Interviewer: The target is the divalent-cation tolerance protein CutA, from Pseudomonadota. Target sequence: MSSYSIIYTTLDEKDEAKKLAKHLVENKFAACVNMHKKVTSFYMWEGELKEEKEIVLLVKTRTDMVEKVMFEIKHHHPYDIPALYSFSIDKGDTQYLSWVDQQLI
The starting binder is a 94-residue minibinder. Starting sequence: GEEEFAEEIERRIREGGERLLRDAEEQGFDERALRVIRRAVEAVNRRTRDEVEEYADLSVEEALEALREEARSMVEQYLRFNGFPGTSWVGEFF

Structure prediction before any mutation:
Amino acid sequence: MSSYSIIYTTLDEKDEAKKLAKHLVENKFAACVNMHKKVTSFYMWEGELKEEKEIVLLVKTRTDMVEKVMFEIKHHHPYDIPALYSFSIDKGDTQYLSWVDQQLI
Amino acid sequence: GEEEFAEEIERRIREGGERLLRDAEEQGFDERALRVIRRAVEAVNRRTRDEVEEYADLSVEEALEALREEARSMVEQYLRFNGFPGTSWVGEFF
Repeated sequence: MSSYSIIYTTLDEKDEAKKLAKHLVENKFAACVNMHKKVTSFYMWEGELKEEKEIVLLVKTRTDMVEKVMFEIKHHHPYDIPALYSFSIDKGDTQYLSWVDQQLI
Repeated sequence: GEEEFAEEIERRIREGGERLLRDAEEQGFDERALRVIRRAVEAVNRRTRDEVEEYADLSVEEALEALREEARSMVEQYLRFNGFPGTSWVGEFF
């Protein structure tokens, strides 16, 4: 299992997403956050198929920080029930991952 | 001009959000629900400002109809994912 992970979360509005991303980087919870705009999400809600615009944040951090970072994301998220989960990085460029480690608490 | 087009649409959407908030207060929504609605309305206004130029080839009314649907969707998502069910009433204000 690698020492690094990506955390996935979604929001609806650009400035809220930017605010969360900046918070995570500035406080060294994440080395980098990618913001992917114009994502379309499909899901069922109260018996209806919903098609909604969303923004995806991909948060790069160390695996040992994942629980702390997920707590931080949830605390600052505009939703009480956000999409929020993580993936382990199986392999990554060694120099890039070393840089990631240097940006974290 | 395009500036007047954008300003008119932004005003109409903003007024819808204001009506929504007033109605929620009058219905006696608790302070947590009102905070979510306020946050959603502010997000709606920002997204409308960011997107309105994408509709500049349409009439004001056509663009407004599209952006009203987006406003309804955003407020409903803020409510859904903060645990508030039964959100169809939002459509009355946009």
Every structure and every outcome discussed here is computed; none has been measured. The first mutation is Y78R, in the binder's helix 3. How does it fare?

Designer: It brings a predicted gain, so Y78R is carried forward into the parent sequence. The binder's Tyr78 hydrogen-bonds to the target's Glu16 and packs against Glu16 and Tyr79. Arg78 instead forms salt bridges with the target's Asp12 and Glu16, and rests on Pro78 and Tyr79. A likely reason is that a positive side chain suits this acidic patch better than a neutral one.

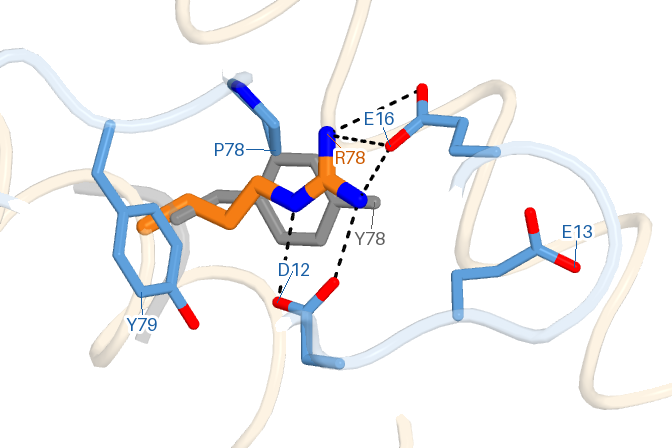
Y78R, with the old side chain in gray, the new one in orange and the target's Asp12, Glu13, Glu16, Pro78 and Tyr79 in blue. Here and below, any dashes link polar atoms that lie close in one sampled model; the text goes by what most predictions agree on, which may be fewer bonds.

Interviewer: Next is R47F, in helix 2. What happens when that arginine becomes phenylalanine?

Designer: A predicted loss, so the parent sequence stays as it was. The binder's Arg47 hydrogen-bonds to the backbone of the target's Asp12 and packs against Lys53. Phe47 gives up both and only grazes Glu13. Phenylalanine's side chain has no polar group to replace that hydrogen bond, which probably contributes to the loss.

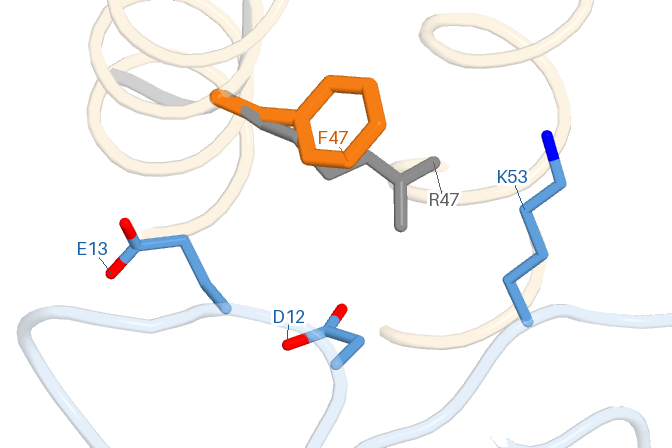
R47F beside the target's Asp12, Glu13 and Lys53.

Interviewer: The next variant, D50R/E70K/Q77K/F81R, changes one residue in helix 2 and three in helix 3. What does the prediction say?

Designer: The combination is computed to be strongly unfavorable, and the parent sequence is kept. There, the binder's Asp50 pairs with the target's Lys14, and Glu70 with Lys53. Gln77 hydrogen-bonds to Tyr43 and Tyr79, while Phe81 packs on those same two tyrosines. The variant isn't placed reliably, so its new contacts can't be read. D50R and E70K both put positive charge near target lysines, a plausible source of trouble, but the four effects can't be separated.

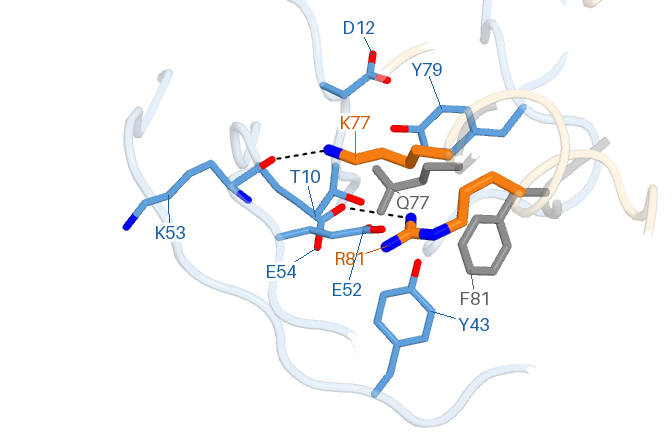
Q77K and F81R, with the target's Thr10, Asp12, Tyr43, Glu52, Lys53, Glu54 and Tyr79.

Interviewer: Then A43L, a single mutation in helix 2. Does the larger side chain help?

Designer: No, it costs a large predicted loss, and Ala43 stays. Leu43 actually touches more of the target, reaching Glu16 as well as Glu13. Meanwhile, the neighboring Arg39 loses its contacts with His76 and Pro78, and Arg46 no longer packs on Glu13. The extra bulk may crowd a tight spot.

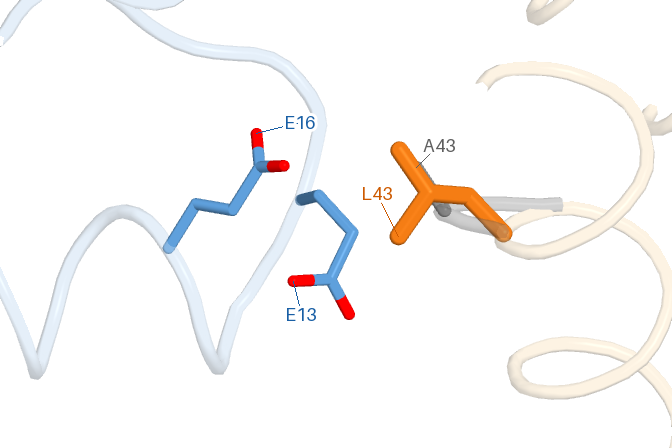
A43L next to the target's Glu13 and Glu16.

Interviewer: What about A43Y/F81I, which pairs a helix 2 mutation with one in helix 3?

Designer: This is another large predicted loss, and neither mutation is kept. In the parent sequence, Ala43 sits against the target's Glu13, and Phe81 packs on Tyr43 and Tyr79. The model gives no trustworthy placement for the variant. Tyrosine is much bulkier than alanine, so crowding at position 43 is again a possible cause, though the part played by F81I is unknown.

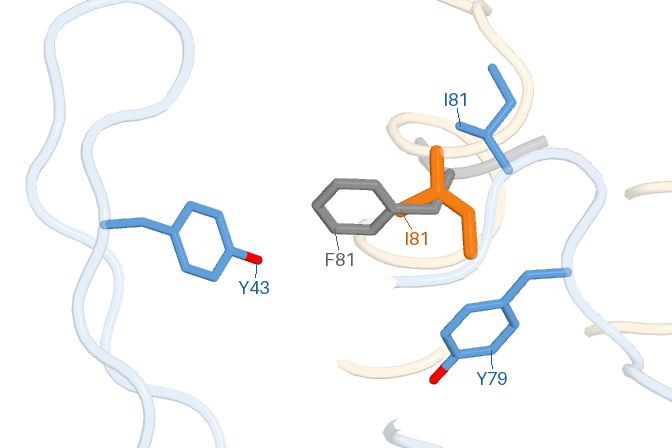
F81I, with the target's Tyr43, Tyr79 and Ile81.

Interviewer: The next variant is R47H/E51K/R78E/F81Q, two mutations in each of the same helices. How does it compare with the parent sequence?

Designer: It is computed to be highly unfavorable, so all four are dropped. The parent's Arg47 holds the backbone of the target's Asp12, Glu51 pairs with Lys53, Arg78 pairs with Asp12 and Glu16, and Phe81 packs on two tyrosines. How the variant would sit is uncertain. R78E would set a negative charge near two target acids, which likely hurts, but its share of the loss isn't isolated.

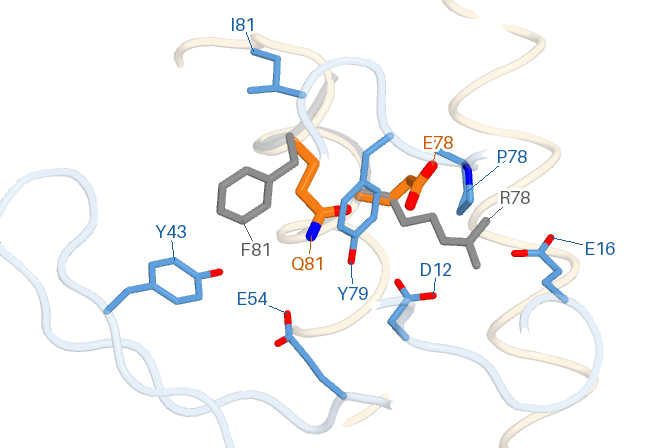
R78E and F81Q laid onto the earlier design's pose, with the target's Asp12, Glu16, Tyr43, Glu54, Pro78, Tyr79 and Ile81.

Interviewer: And R46Y/E70D/M74L/R78K? Some of those swaps look mild.

Designer: Even so, the predicted loss is large, and the parent sequence is unchanged. Its Arg46 forms salt bridges with the target's Glu13 and Glu16, Glu70 pairs with Lys53, Met74 packs on Asp12 and Glu13, and Arg78 bridges Asp12 and Glu16. None of the replacements can be located with confidence. R46Y removes a positive charge facing acids, which may matter; R78K keeps its charge, so charge at 78 can't be the whole story.

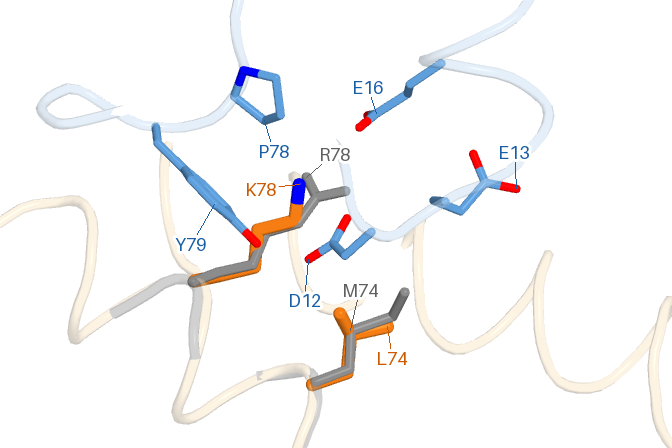
M74L and R78K laid onto the earlier design's pose, with the target's Asp12, Glu13, Glu16, Pro78 and Tyr79.

Interviewer: E51P puts a proline in helix 2. What is the outcome?

Designer: The mutation is computed to be unfavorable, and Glu51 remains. Its salt bridge with the target's Lys53 disappears, and Pro51 makes no lasting contact. The binder's Glu54 and Tyr55 pick up Lys53 instead, yet that doesn't rescue the prediction. Proline generally fits poorly inside a helix, so some disturbance of helix 2 is a reasonable guess.

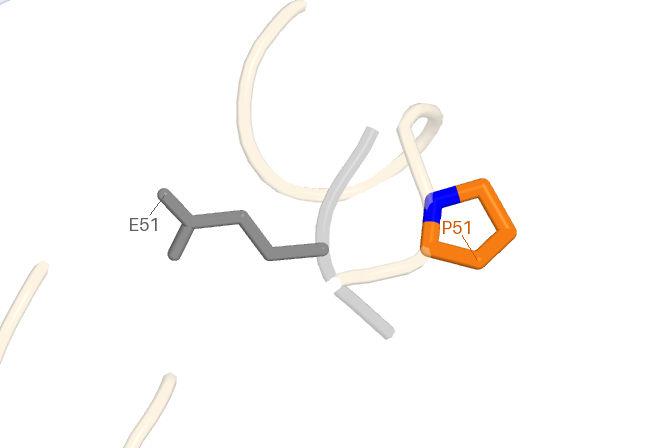
E51P, with the old binder laid onto the new pose and no target residue close enough to be drawn.

Interviewer: Now R46K/E51D/E54M/P85Y: three mutations in helix 2 and one in the loop after helix 3. Where does that land?

Designer: It gives a predicted loss, and the parent sequence carries on. Lys46 still packs on the target's Glu13 and Asp15 but lacks arginine's salt bridges. Asp51, one carbon shorter than glutamate, hardly meets Lys53, perhaps because it is too short. Residue 54 has no steady contact before or after. Tyr85 does gain packing on Trp45, but the set as a whole still falls behind.

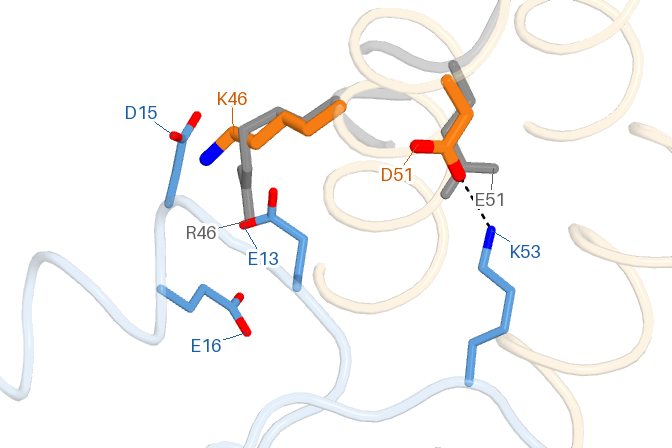
R46K and E51D, with the target's Glu13, Asp15, Glu16 and Lys53.

Interviewer: R39N is a single change in helix 2. What does losing that arginine do?

Designer: Practically nothing: there is no clear predicted change, and Arg39 is retained. That is surprising, because the binder's Arg39 pairs with the target's Glu16, hydrogen-bonds to the backbone of His76 and packs on Pro78, whereas Asn39 touches nothing steadily. The contacts don't explain the tie; they may simply contribute little here.

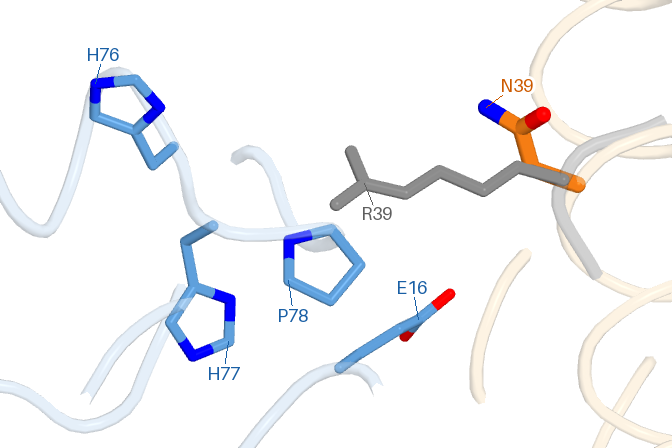
R39N near the target's Glu16, His76, His77 and Pro78.

Interviewer: Next comes R46G/E54G/R78Q/P85E. How is that set ranked?

Designer: Far below the parent sequence, a large predicted loss, so nothing is carried over. Arg46 and Arg78 both form salt bridges with target acids in the parent, while Glu54 has no steady contact and Pro85 only brushes Glu46. The variant's own pose is unreliable. Removing two positive charges from an acidic surface is a likely contributor, but the two glycines and P85E cloud the picture.

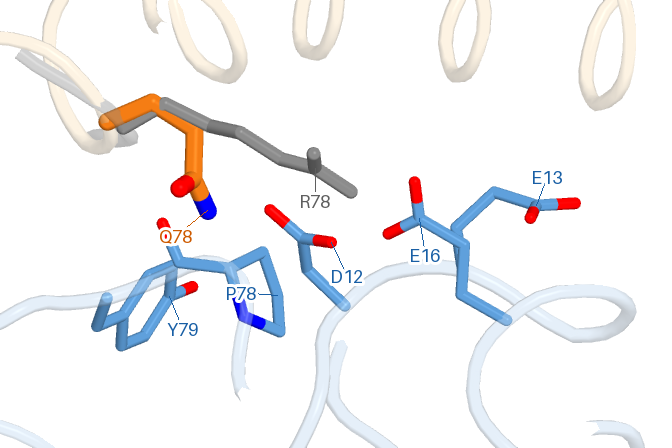
R78Q laid onto the earlier design's pose, with the target's Asp12, Glu13, Glu16, Pro78 and Tyr79.

Interviewer: Q77K/R80Y changes two residues in helix 3, and Q77K has appeared before in a larger set. What happens with this pair?

Designer: A large predicted gain, and both mutations join the parent sequence. Lys77 forms a salt bridge with the target's Glu52, keeps a hydrogen bond to Tyr43 and packs on Tyr43 and Trp45. Arg80 had paired with Glu52 but also sat close to Lys50, a like charge. Tyr80 simply packs on Trp45. The pair may work by keeping a positive partner for Glu52 while easing that repulsion, though neither mutation is tested alone.

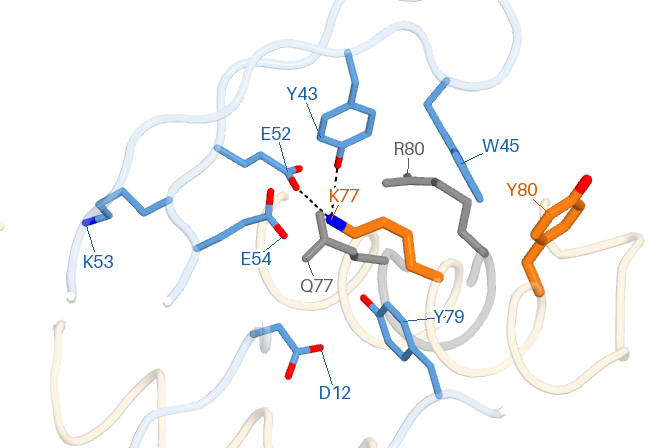
Q77K and R80Y, with the target's Asp12, Tyr43, Trp45, Glu52, Lys53, Glu54 and Tyr79.

Interviewer: With those in place, E76K reverses a charge in helix 3. Is it better or worse?

Designer: Neither; it is computed to be about neutral, and Glu76 stays for now. Glu76 hydrogen-bonds to the target's Trp45 but lies near Glu46, another negative charge. Lys76 removes that clash of charges, yet makes only marginal contact with either residue. The lost hydrogen bond and the eased repulsion may roughly cancel.

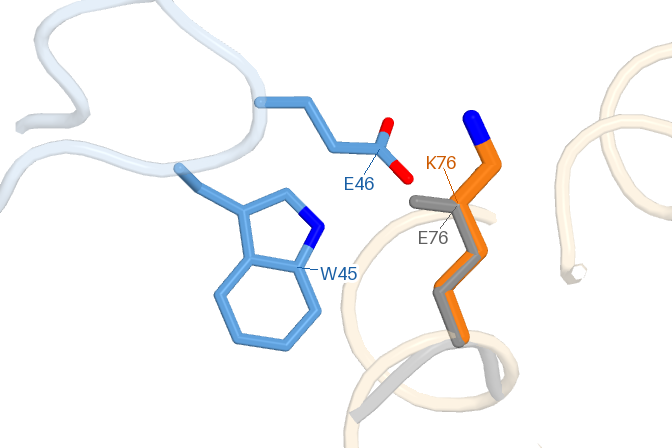
E76K beside the target's Trp45 and Glu46.

Interviewer: What about R14E/M74I/Y80R/F81R, with one mutation in helix 1 and three in helix 3?

Designer: That variant suffers a large predicted loss and is set aside. Residue 14 makes no steady contact either way, and Ile74 has less hold on Asp12 than Met74. Arg80 touches the target's Tyr43 and Trp45, while Arg81 keeps Tyr79 and the backbone hydrogen bonds to Asp80 and Ile81 but loses Trp45. Swapping aromatic Phe81 for a charged side chain may hurt, but the surviving contacts don't account for so large a drop.

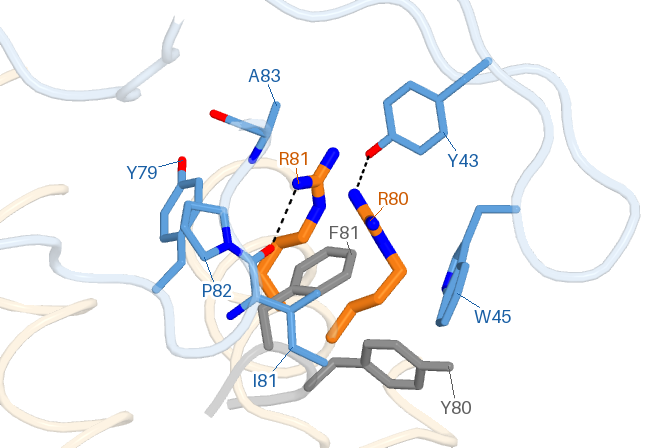
Y80R and F81R, with the target's Tyr43, Trp45, Tyr79, Ile81, Pro82 and Ala83.

Interviewer: N82I is a single mutation near the end of helix 3. What does it do?

Designer: It is computed to be very unfavorable, so Asn82 is kept. The asparagine side chain hydrogen-bonds to the backbone of the target's Pro78 and Asp80, and packs on Tyr79 and Asp80. Ile82 retains only the packing on Asp80. Its side chain can't form hydrogen bonds, which probably explains much of the loss.

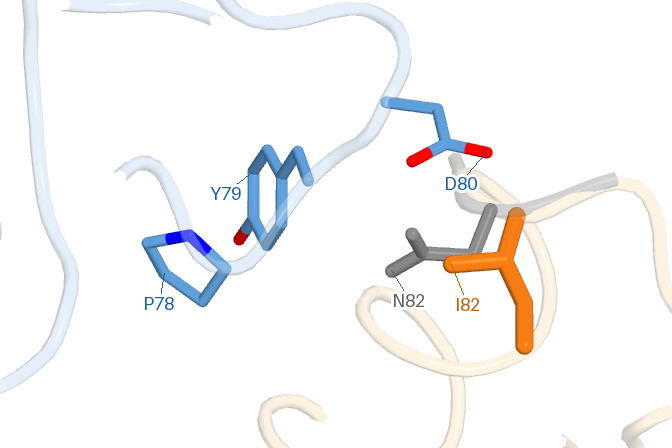
N82I, with the target's Pro78, Tyr79 and Asp80.

Interviewer: E76K returns in E2D/E70Q/E76K/F84Y, spread over helix 1, helix 3 and the loop after it. Does the company matter?

Designer: This time there is a predicted gain, and all four mutations enter the parent sequence. Lys76 now forms a salt bridge with the target's Glu46, where Glu76 faced a like charge. Residues 2 and 84 have no steady contact before or after, and Glu70 barely reached Lys53 before Gln70 replaced it. The new salt bridge is an appealing reason, but E76K alone was neutral, so the credit can't be assigned.

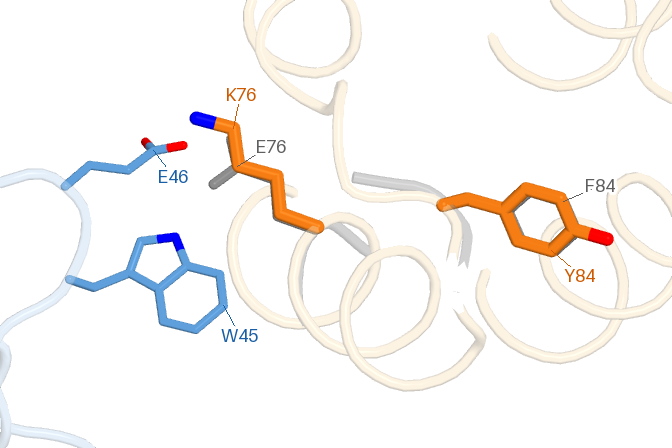
E76K and F84Y, with the target's Trp45 and Glu46.

Interviewer: R46M/Y80F removes polar groups from helices 2 and 3. How does it do?

Designer: It shows a predicted loss, and the parent sequence holds. Met46 still packs on the target's Glu13, but arginine's salt bridges with Glu13, Asp15 and Glu16 are gone. Phe80 packs on Trp45 just as Tyr80 does. The missing charge at 46 is the more visible change, though the pair doesn't prove it responsible.

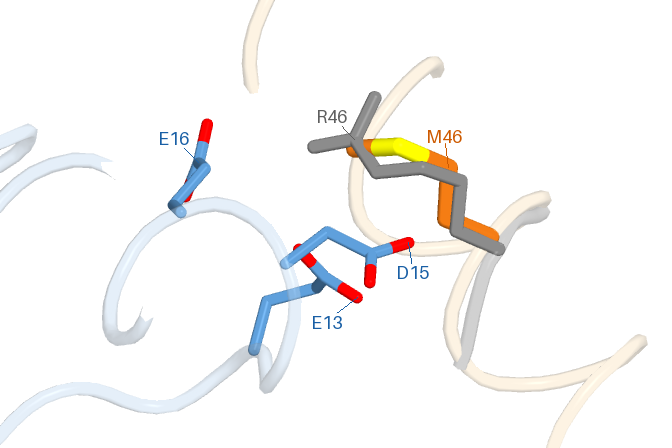
R46M, with the target's Glu13, Asp15 and Glu16.

Interviewer: And R32I, at the other end of the helix 2 contact surface?

Designer: The mutation is computed to be unfavorable, and Arg32 stays. Its salt bridge with the target's Asp80 vanishes, and Ile32 finds no steady contact. An uncharged side chain can't replace that pairing, the likeliest reason for the loss.

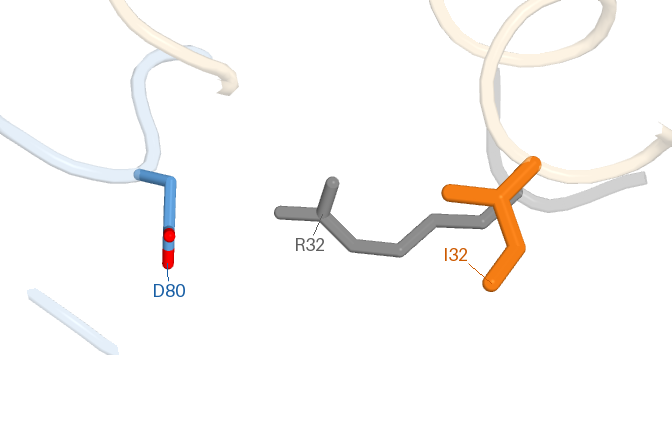
R32I beside the target's Asp80.

Interviewer: Which design is the overall best?

Designer: The one carrying Y78R, Q77K/R80Y and E2D/E70Q/E76K/F84Y. It shows a large predicted gain over the start, with a confidently modelled interface. Final sequence: GDEEFAEEIERRIREGGERLLRDAEEQGFDERALRVIRRAVEAVNRRTRDEVEEYADLSVEEALEALREQARSMVKKRLYFNGYPGTSWVGEFF

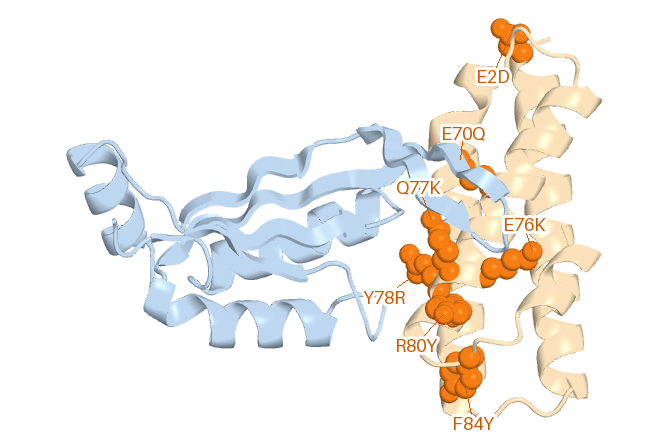
The whole final complex, with the target in pale blue, the binder in pale orange and the side chains that differ from the start as orange spheres.

Interviewer: So what does this target want from a binder?

Designer: The predictions favor positive side chains facing its acids. Arg32 meets Asp80, Arg46 meets Glu13, Asp15 and Glu16, and Arg78 meets Asp12 and Glu16. Arg47 should keep its hold on the target's backbone. The case is clearest at 32 and 47, where single mutations lose; at 46, and for the alternatives to Arg78, the losses come from combinations.

Around Trp45, Lys77 with Tyr80 is favored as a pair. Phe81 is worth keeping, since every variant replacing it loses heavily, though always alongside other mutations. Asn82 needs its polar side chain, and position 43 wants something small. Lys76 is reasonable opposite Glu46, but its benefit isn't isolated.

Avoid bulk at 43, proline at 51, and greasy replacements at 32, 47 and 82. Be wary of positive charge near Lys14 and Lys53, a caution that rests on one combined variant. And don't just count contacts: R39N gives up several at no clear predicted cost, while A43L reaches more of the target and fares far worse.